Biochemist: Which surface does this antibody Fv cover on its target, the bacterial protein ORF29?

Structural biologist: A mostly helical patch, with charged side chains around an exposed phenylalanine. The structures and the binding changes alike come from computation, and no measurement confirms them.

Biochemist: The target sequence is: MTTTNETNTLDIHFRGEKPKRLSFTQKAALHHRMIKILKGFNCEHSQSAANKLQATLKGMTGIKYTGWEACRKELAFEKAKFQLEKEGVL

The starting design is: VH: QVQLQESGPGLVKPSETLSLTCTVSGGSISNYFWSWIRQPPGKGLEWIGYIFGSSRTNYNPSLKSRVTISVDTAKNQFSLNLNSVTAADTAVYYCAREPRMSSDSPNDESGLDVWGQGTPVTVSS VL: DIVMTQSPLSLPVTPGEPASMSCRSSQSLLRFDNRNYLDWYLQKPGQSPQLLIYLASKRFSGVSDRFSGSGSGTNFTLKISRVEAEDVGVYYCMQSVRRPYTFGPGTKVDIK

Backbone model:
Amino acid sequence: MTTTNETNTLDIHFRGEKPKRLSFTQKAALHHRMIKILKGFNCEHSQSAANKLQATLKGMTGIKYTGWEACRKELAFEKAKFQLEKEGVL
Amino acid sequence: QVQLQESGPGLVKPSETLSLTCTVSGGSISNYFWSWIRQPPGKGLEWIGYIFGSSRTNYNPSLKSRVTISVDTAKNQFSLNLNSVTAADTAVYYCAREPRMSSDSPNDESGLDVWGQGTPVTVSS
Amino acid sequence: DIVMTQSPLSLPVTPGEPASMSCRSSQSLLRFDNRNYLDWYLQKPGQSPQLLIYLASKRFSGVSDRFSGSGSGTNFTLKISRVEAEDVGVYYCMQSVRRPYTFGPGTKVDIK
């Protein structure tokens, strides 16, 4: 069930789309922070999502997330956004 | 081990600028949020704002037009300037530290975990 | 701004007995990360505030286990299992989920 239309829509908006109004530096900071957060969740799905984000930062394309990885990525995104807004980066 | 100490004049004339400094000892300025909080006599606490890093500030909108918070990393200090003061600005002013949220551990530290002793400021002609 | 309220505003206590106080917020303090950004501070007479509880329920280092925090969303409680004379002061809750950070009006704890 991790590759349904809902997963693909989330992937497009969450994983693959550039957030609007963010600079390159802000987007990079967001992704790096998400990777640190995902590694801190200390679970297989979060580690896999972190590795996939790292690969994206290194220029890999076509990366797909499972439903569990997408769920963990969404949690990490919201936490990263909260932290970086507080720090004045976003 | 980290200690904060406020310093500055205790009496300020109306319309002038209130300037306070908080000296940080036993730790680095880096990687913490540094807040100013005030408490009018017999009243509650009001958060003024914080600074993160060298220049990333956030101010209470109620004071934003009059307040500046800055850091001097060489002196390990951060400062408050509040312009155009009135009697309503009479209060005890506190500096306080807040940890940066950890991104690589489920054990987040949070809260204003170290406070200065506070410095009373009276605005009077 | 998130409005914080506390009740009671005055809480007379007897040493050795339990005490309880509440804090409410005008908006949820629960973030998507499943944490409530609510702190409790004690200001003893003549002193600066000191952190007791952060993230609604976590005791700060060195704080007695007589203190416990609970609650979620918009309703929070601080309990003291056995009140001691040194617990006298004003207890403030504060939210840090959004800026500006806002404090409640305080609960003044006094010995009867």

Structural biologist: Numbering is sequential along each chain. H: and L: mark the heavy and light chains; unprefixed residues are the target's. Each design is built on, and compared with, the best so far, our working design.

Biochemist: Take H:serine 102 to proline, H:aspartate 108 to asparagine, L:tyrosine 37 to tryptophan and L:tyrosine 101 to proline. The originals respectively make a backbone hydrogen bond to Gln83, pair with Lys79, lie against Phe82 and hydrogen-bond to Lys86. Favourable or unfavourable?

Structural biologist: Predicted to be strongly unfavourable, with no reliable bound arrangement. Prolines may distort the loops, but no mutation can be singled out.

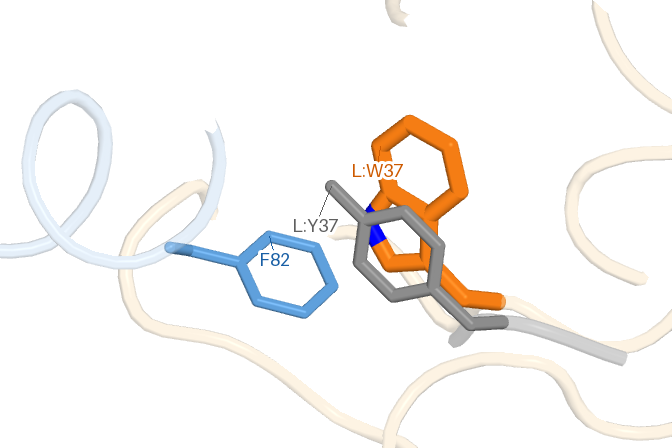
L:tyrosine 37 to tryptophan, overlaid on the earlier pose, with the old side chain gray, the new orange and target Phe82 blue. In every panel, a dashed line is a polar contact in that particular model; the discussion ignores those that don't recur across predictions.

Biochemist: Does H:serine 102 to lysine, where the backbone bonds to Gln83, make binding worse?

Structural biologist: No, predicted binding is better, and this becomes the working design. The backbone bond survives, while H:Tyr50 stops packing against Lys86. The contacts don't explain the gain.

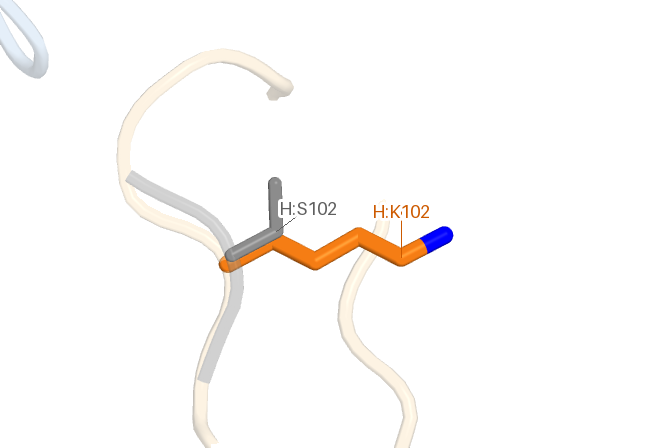
H:serine 102 to lysine, with no target residue close enough to draw.

Biochemist: Next, H:methionine 101 to leucine, in CDR-H3, against Phe82, Gln83 and Lys86. Binding stays about equal: true or false?

Structural biologist: True, as modelled, so methionine stays. Leucine keeps Phe82 and Gln83 but not Lys86, and L:Phe32 reaches Glu74. Either hydrophobic side chain seems to serve.

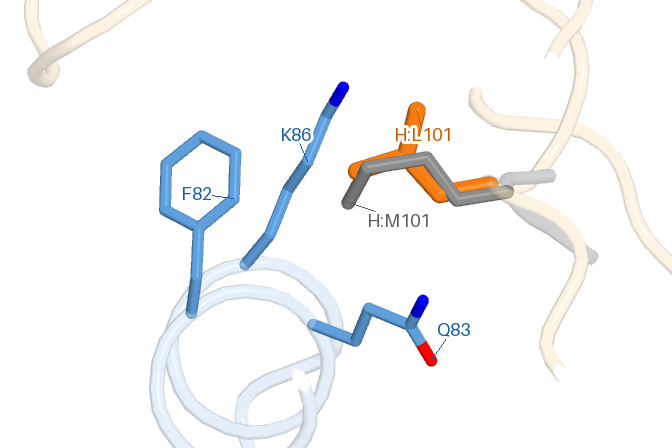
H:methionine 101 to leucine, beside Phe82, Gln83 and Lys86.

Biochemist: H:Asp108 now has no steady partner. Does H:aspartate 108 to glutamine bind less tightly?

Structural biologist: No, computed binding is roughly equal, and we keep aspartate. Glutamine only grazes Lys79, so little seems at stake here.

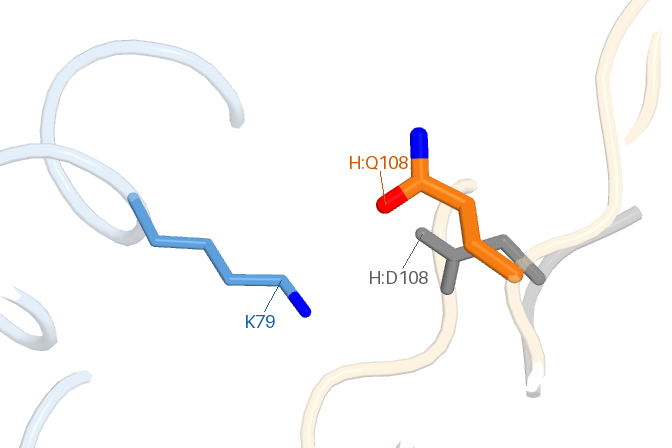
H:aspartate 108 to glutamine, near Lys79.

Biochemist: What should I expect from H:tyrosine 50 to methionine, H:serine 103 to threonine, H:aspartate 108 to phenylalanine and L:tyrosine 37 to glutamate? H:Tyr50 bonds to the Lys86 backbone, H:Ser103 touches Ile37 and bonds with it backbone to backbone, H:Asp108 is free, and L:Tyr37 meets Phe82.

Structural biologist: Expect greatly diminished binding; no convincing complex emerges. Methionine cannot supply the tyrosine's hydroxyl, and glutamate suits an aromatic neighbour poorly, though either explanation is conjecture.

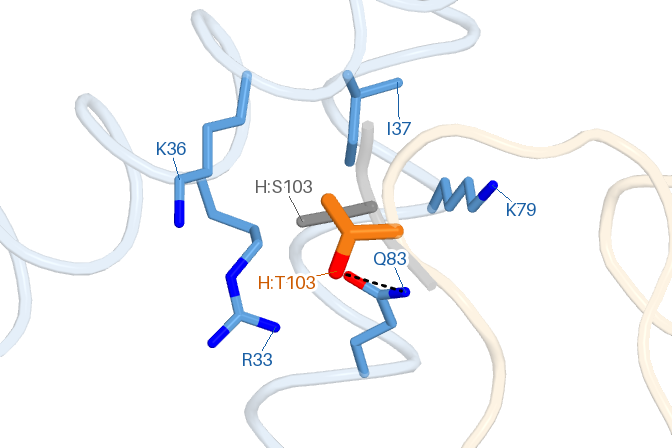
H:serine 103 to threonine, among Arg33, Lys36, Ile37, Lys79 and Gln83.

Biochemist: H:Arg100 lies against Glu87 and forms a salt bridge with it, but sits near the like-charged Arg33. Does H:arginine 100 to phenylalanine enhance affinity, reduce it or leave it alone?

Structural biologist: It sharply reduces predicted affinity, leaving the placement uncertain. I infer that the salt bridge outweighs any repulsion from Arg33.

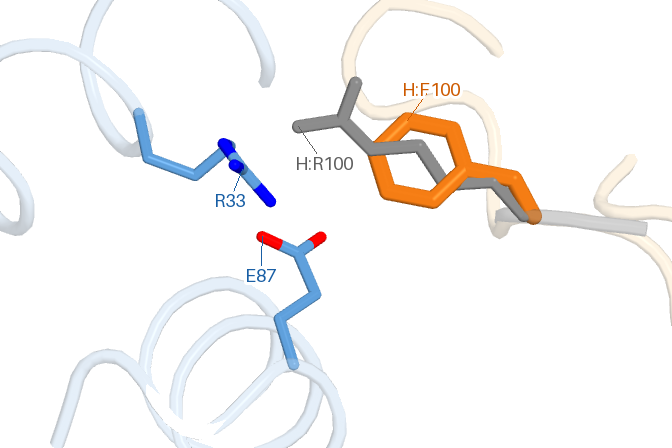
H:arginine 100 to phenylalanine, with Arg33 and Glu87.

Biochemist: Now H:phenylalanine 33 to histidine, H:proline 106 to valine, L:arginine 31 to aspartate and L:tyrosine 37 to arginine. H:Phe33 rests on Lys86 and Glu87, H:Pro106 brushes Gly40, and both light-chain residues contact Phe82. Favourable?

Structural biologist: Very unfavourable in the prediction, without a trustworthy pose. Trading aromatic rings for more polar groups may cost packing, but the effects are inseparable.

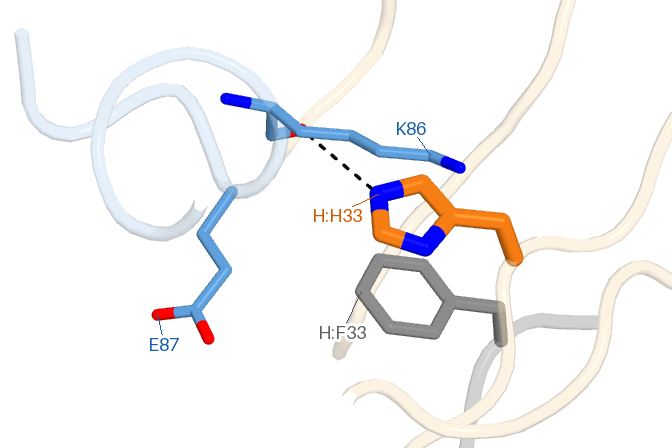
H:phenylalanine 33 to histidine, beside Lys86 and Glu87.

Biochemist: Consider H:arginine 100 to asparagine, H:aspartate 104 to proline, L:phenylalanine 32 to isoleucine and L:arginine 99 to isoleucine. H:Arg100 pairs with Glu87, H:Asp104 skims Lys36 and Gly40, L:Phe32 leans on Glu78, and L:Arg99 grazes Glu85 and Lys86. Is this worse?

Structural biologist: Yes, predicted to be far worse, and it finds no clear seat. Losing the charge opposite Glu87 is one plausible contributor.

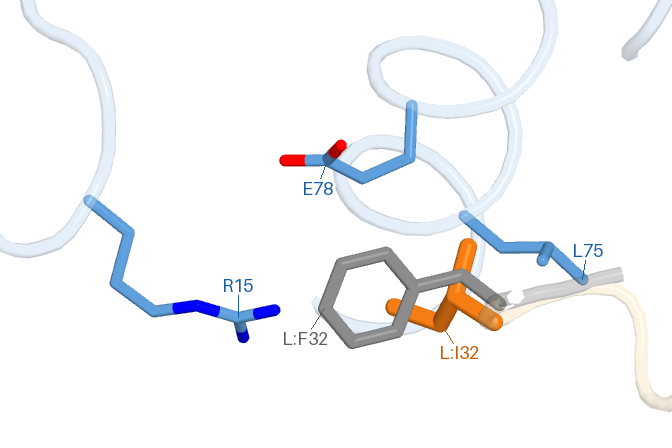
L:phenylalanine 32 to isoleucine, near Arg15, Leu75 and Glu78.

Biochemist: Then H:phenylalanine 52 to valine, H:arginine 100 to asparagine, L:phenylalanine 32 to tyrosine and L:tyrosine 37 to isoleucine. Both heavy-chain residues contact Glu87; the others meet Glu78 and Phe82, respectively. Is binding about equal?

Structural biologist: No, modelled binding is much worse, with the docking unresolved. Glu87 would lose both an aromatic neighbour and its countercharge, which might account for it.

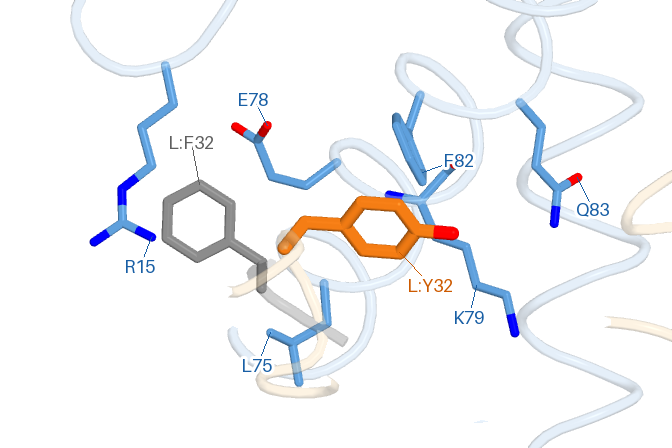
L:phenylalanine 32 to tyrosine, overlaid on the earlier pose near Leu75, Glu78, Lys79 and Phe82.

Biochemist: True or false: L:arginine 31 to phenylalanine, against Phe82 in CDR-L1, loosens binding.

Structural biologist: False; predicted binding is similar, so arginine remains. The ring spans Glu78, Lys79 and Phe82, L:Asp33 pairs with Lys79, and H:Tyr50 packs against Lys86 again. Extra contacts evidently need not bring a gain.

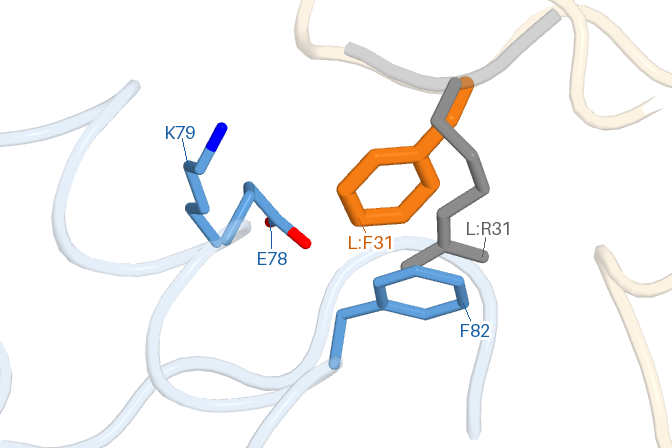
L:arginine 31 to phenylalanine, with Glu78, Lys79 and Phe82.

Biochemist: What is the expected effect of L:tyrosine 37 to phenylalanine, also against Phe82?

Structural biologist: It is expected to enhance binding, and we carry it forward. The ring still meets Phe82. H:Tyr50 regains Lys86 packing, H:Met101 reaches Lys79 and H:Asp108 forms a salt bridge with it, while H:Ser103 stops packing against Ile37. Dropping the hydroxyl perhaps suits this hydrophobic contact.

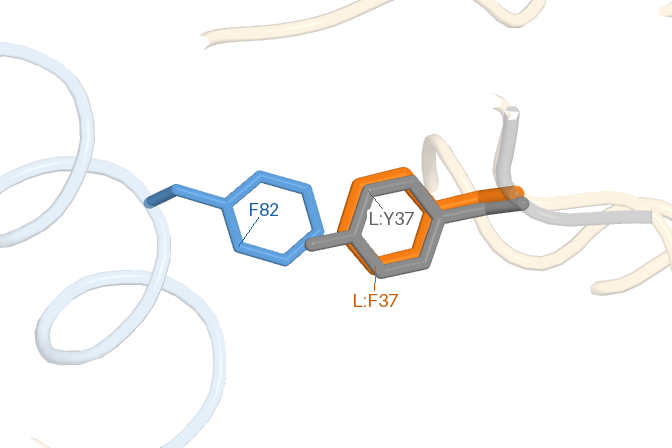
L:tyrosine 37 to phenylalanine, beside Phe82.

Biochemist: L:Arg31 now touches Phe82 and lies near the like-charged Lys81. How would you categorise L:arginine 31 to alanine?

Structural biologist: Strongly affinity-reducing, by prediction, with no dependable pose. In these surroundings, a methyl group may leave Phe82 too exposed.

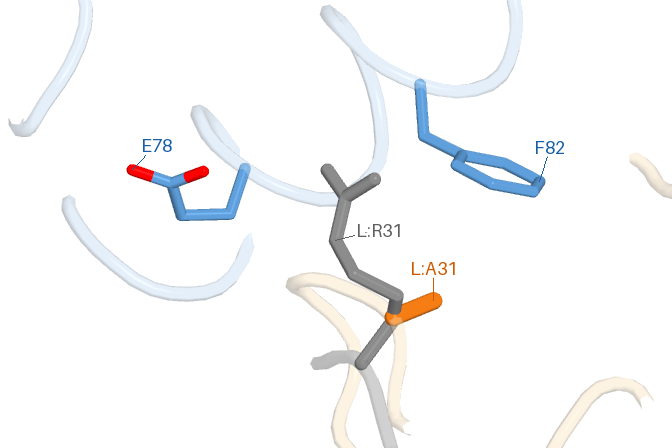
L:arginine 31 to alanine, overlaid on the earlier pose with Glu78 and Phe82.

Biochemist: H:Met101 currently contacts Lys79 and Gln83. Is H:methionine 101 to leucine favourable in this setting?

Structural biologist: It looks neutral in the model and is not adopted. Leucine contacts Phe82 and Gln83, its backbone bonds to Gln83, and the H:Lys102 backbone bonds to Lys79 and Gln83. The two side chains again seem interchangeable.

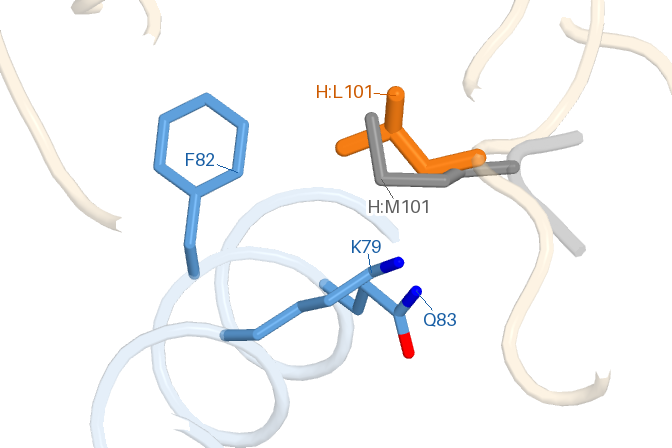
H:methionine 101 to leucine, among Lys79, Phe82 and Gln83.

Biochemist: Combine H:methionine 101 to leucine, L:arginine 31 to alanine, L:aspartate 33 to glutamate and L:arginine 98 to alanine. H:Met101 touches Lys79 and Gln83, L:Arg31 Phe82, L:Asp33 Leu75, and L:Arg98 nothing steadily. Worse than the working design?

Structural biologist: No, predicted to be better, so all four are kept. H:Leu101 meets Phe82 and Gln83, L:Ala31 touches Phe82, L:Glu33 forms a salt bridge with Lys79, and L:Ala98 stays clear. The H:Lys102 backbone bonds to Lys79 and Gln83, H:Asp104 settles against Lys36, and H:Tyr50 loses its Lys86 packing. No single mutation earns the credit, but L:Ala31, so damaging alone, apparently depends on its companions.

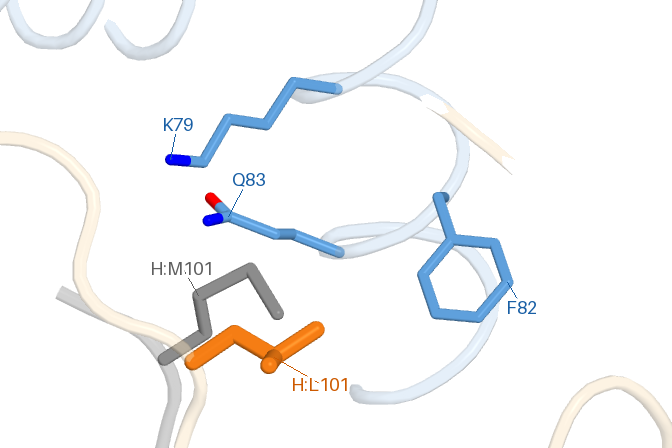
H:methionine 101 to leucine in the combined design, with Lys79, Phe82 and Gln83.

Biochemist: H:phenylalanine 33 to alanine changes the CDR-H1 residue lying across Lys86 and Glu87. Binding is about equal: true or false?

Structural biologist: False; computed binding is far worse, with no credible placement. The ring probably supports the aliphatic stems of those side chains, which alanine cannot reach.

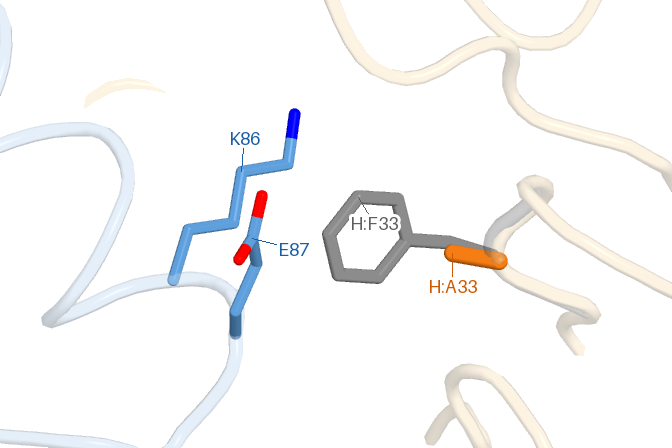
H:phenylalanine 33 to alanine, overlaid on the earlier pose with Lys86 and Glu87.

Biochemist: Does H:aspartate 104 to glutamate, against Lys36, bind less tightly?

Structural biologist: No, the prediction is roughly equal, and aspartate stays. Glutamate keeps the same contact and charge, so its extra length seems immaterial.

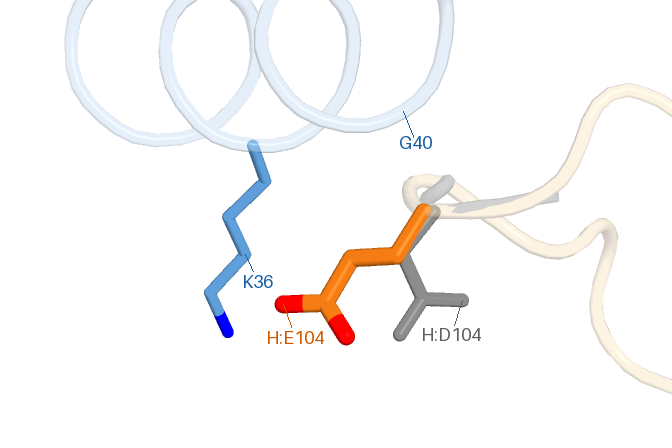
H:aspartate 104 to glutamate, near Lys36 and Gly40.

Biochemist: And the effect of L:glutamate 33 to serine, where the glutamate pairs with Lys79?

Structural biologist: Essentially none is expected, so glutamate remains. Serine just brushes Leu75 and Glu78, the H:Leu101 backbone bonds to Gln83, and H:Asp104 leaves Lys36. That salt bridge appears dispensable.

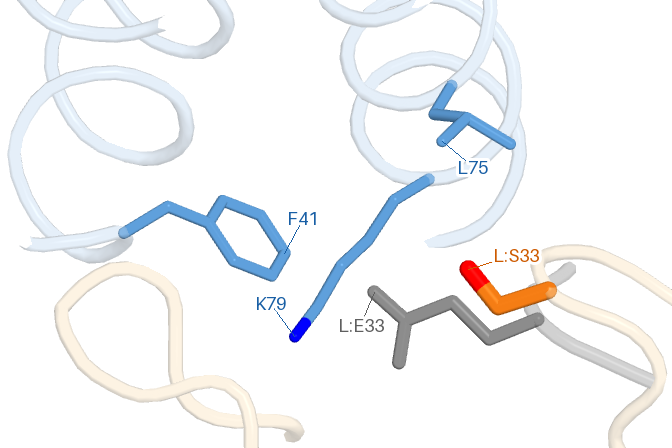
L:glutamate 33 to serine, with Phe41, Leu75 and Lys79.

Biochemist: Which design is best overall?

Structural biologist: The one carrying H:Leu101, H:Lys102, L:Ala31, L:Glu33, L:Phe37 and L:Ala98. It has a confidently modelled interface and is predicted to bind far better than the start.

Its sequence is: VH: QVQLQESGPGLVKPSETLSLTCTVSGGSISNYFWSWIRQPPGKGLEWIGYIFGSSRTNYNPSLKSRVTISVDTAKNQFSLNLNSVTAADTAVYYCAREPRLKSDSPNDESGLDVWGQGTPVTVSS VL: DIVMTQSPLSLPVTPGEPASMSCRSSQSLLAFENRNFLDWYLQKPGQSPQLLIYLASKRFSGVSDRFSGSGSGTNFTLKISRVEAEDVGVYYCMQSVARPYTFGPGTKVDIK

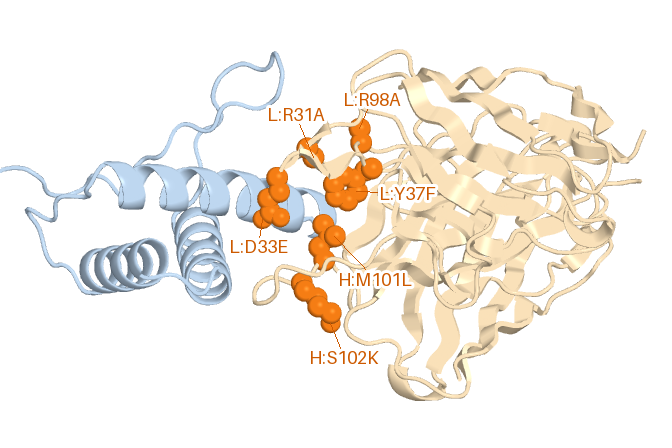
The final complex, with the target pale blue, the binder pale orange and the changed side chains as orange spheres.

Biochemist: So what does this target want?

Structural biologist: The predictions favour an aromatic ring at H:33 across Lys86 and Glu87, and arginine at H:100 opposite Glu87. H:Tyr50 and H:Glu98 hold Lys86, and H:Phe52 and H:Arg56 flank Glu87, though none is tested alone. Around Phe82 they favour hydrophobic cover: phenylalanine at L:37, and leucine or methionine at H:101. Lysine is preferred to serine at H:102, whose backbone bonds to Lys79 and Gln83. H:104, H:108 and L:33 tolerate the polar swaps tried singly. Avoid stripping the H:33 ring, removing the H:100 charge, or shrinking L:31 to alanine on its own.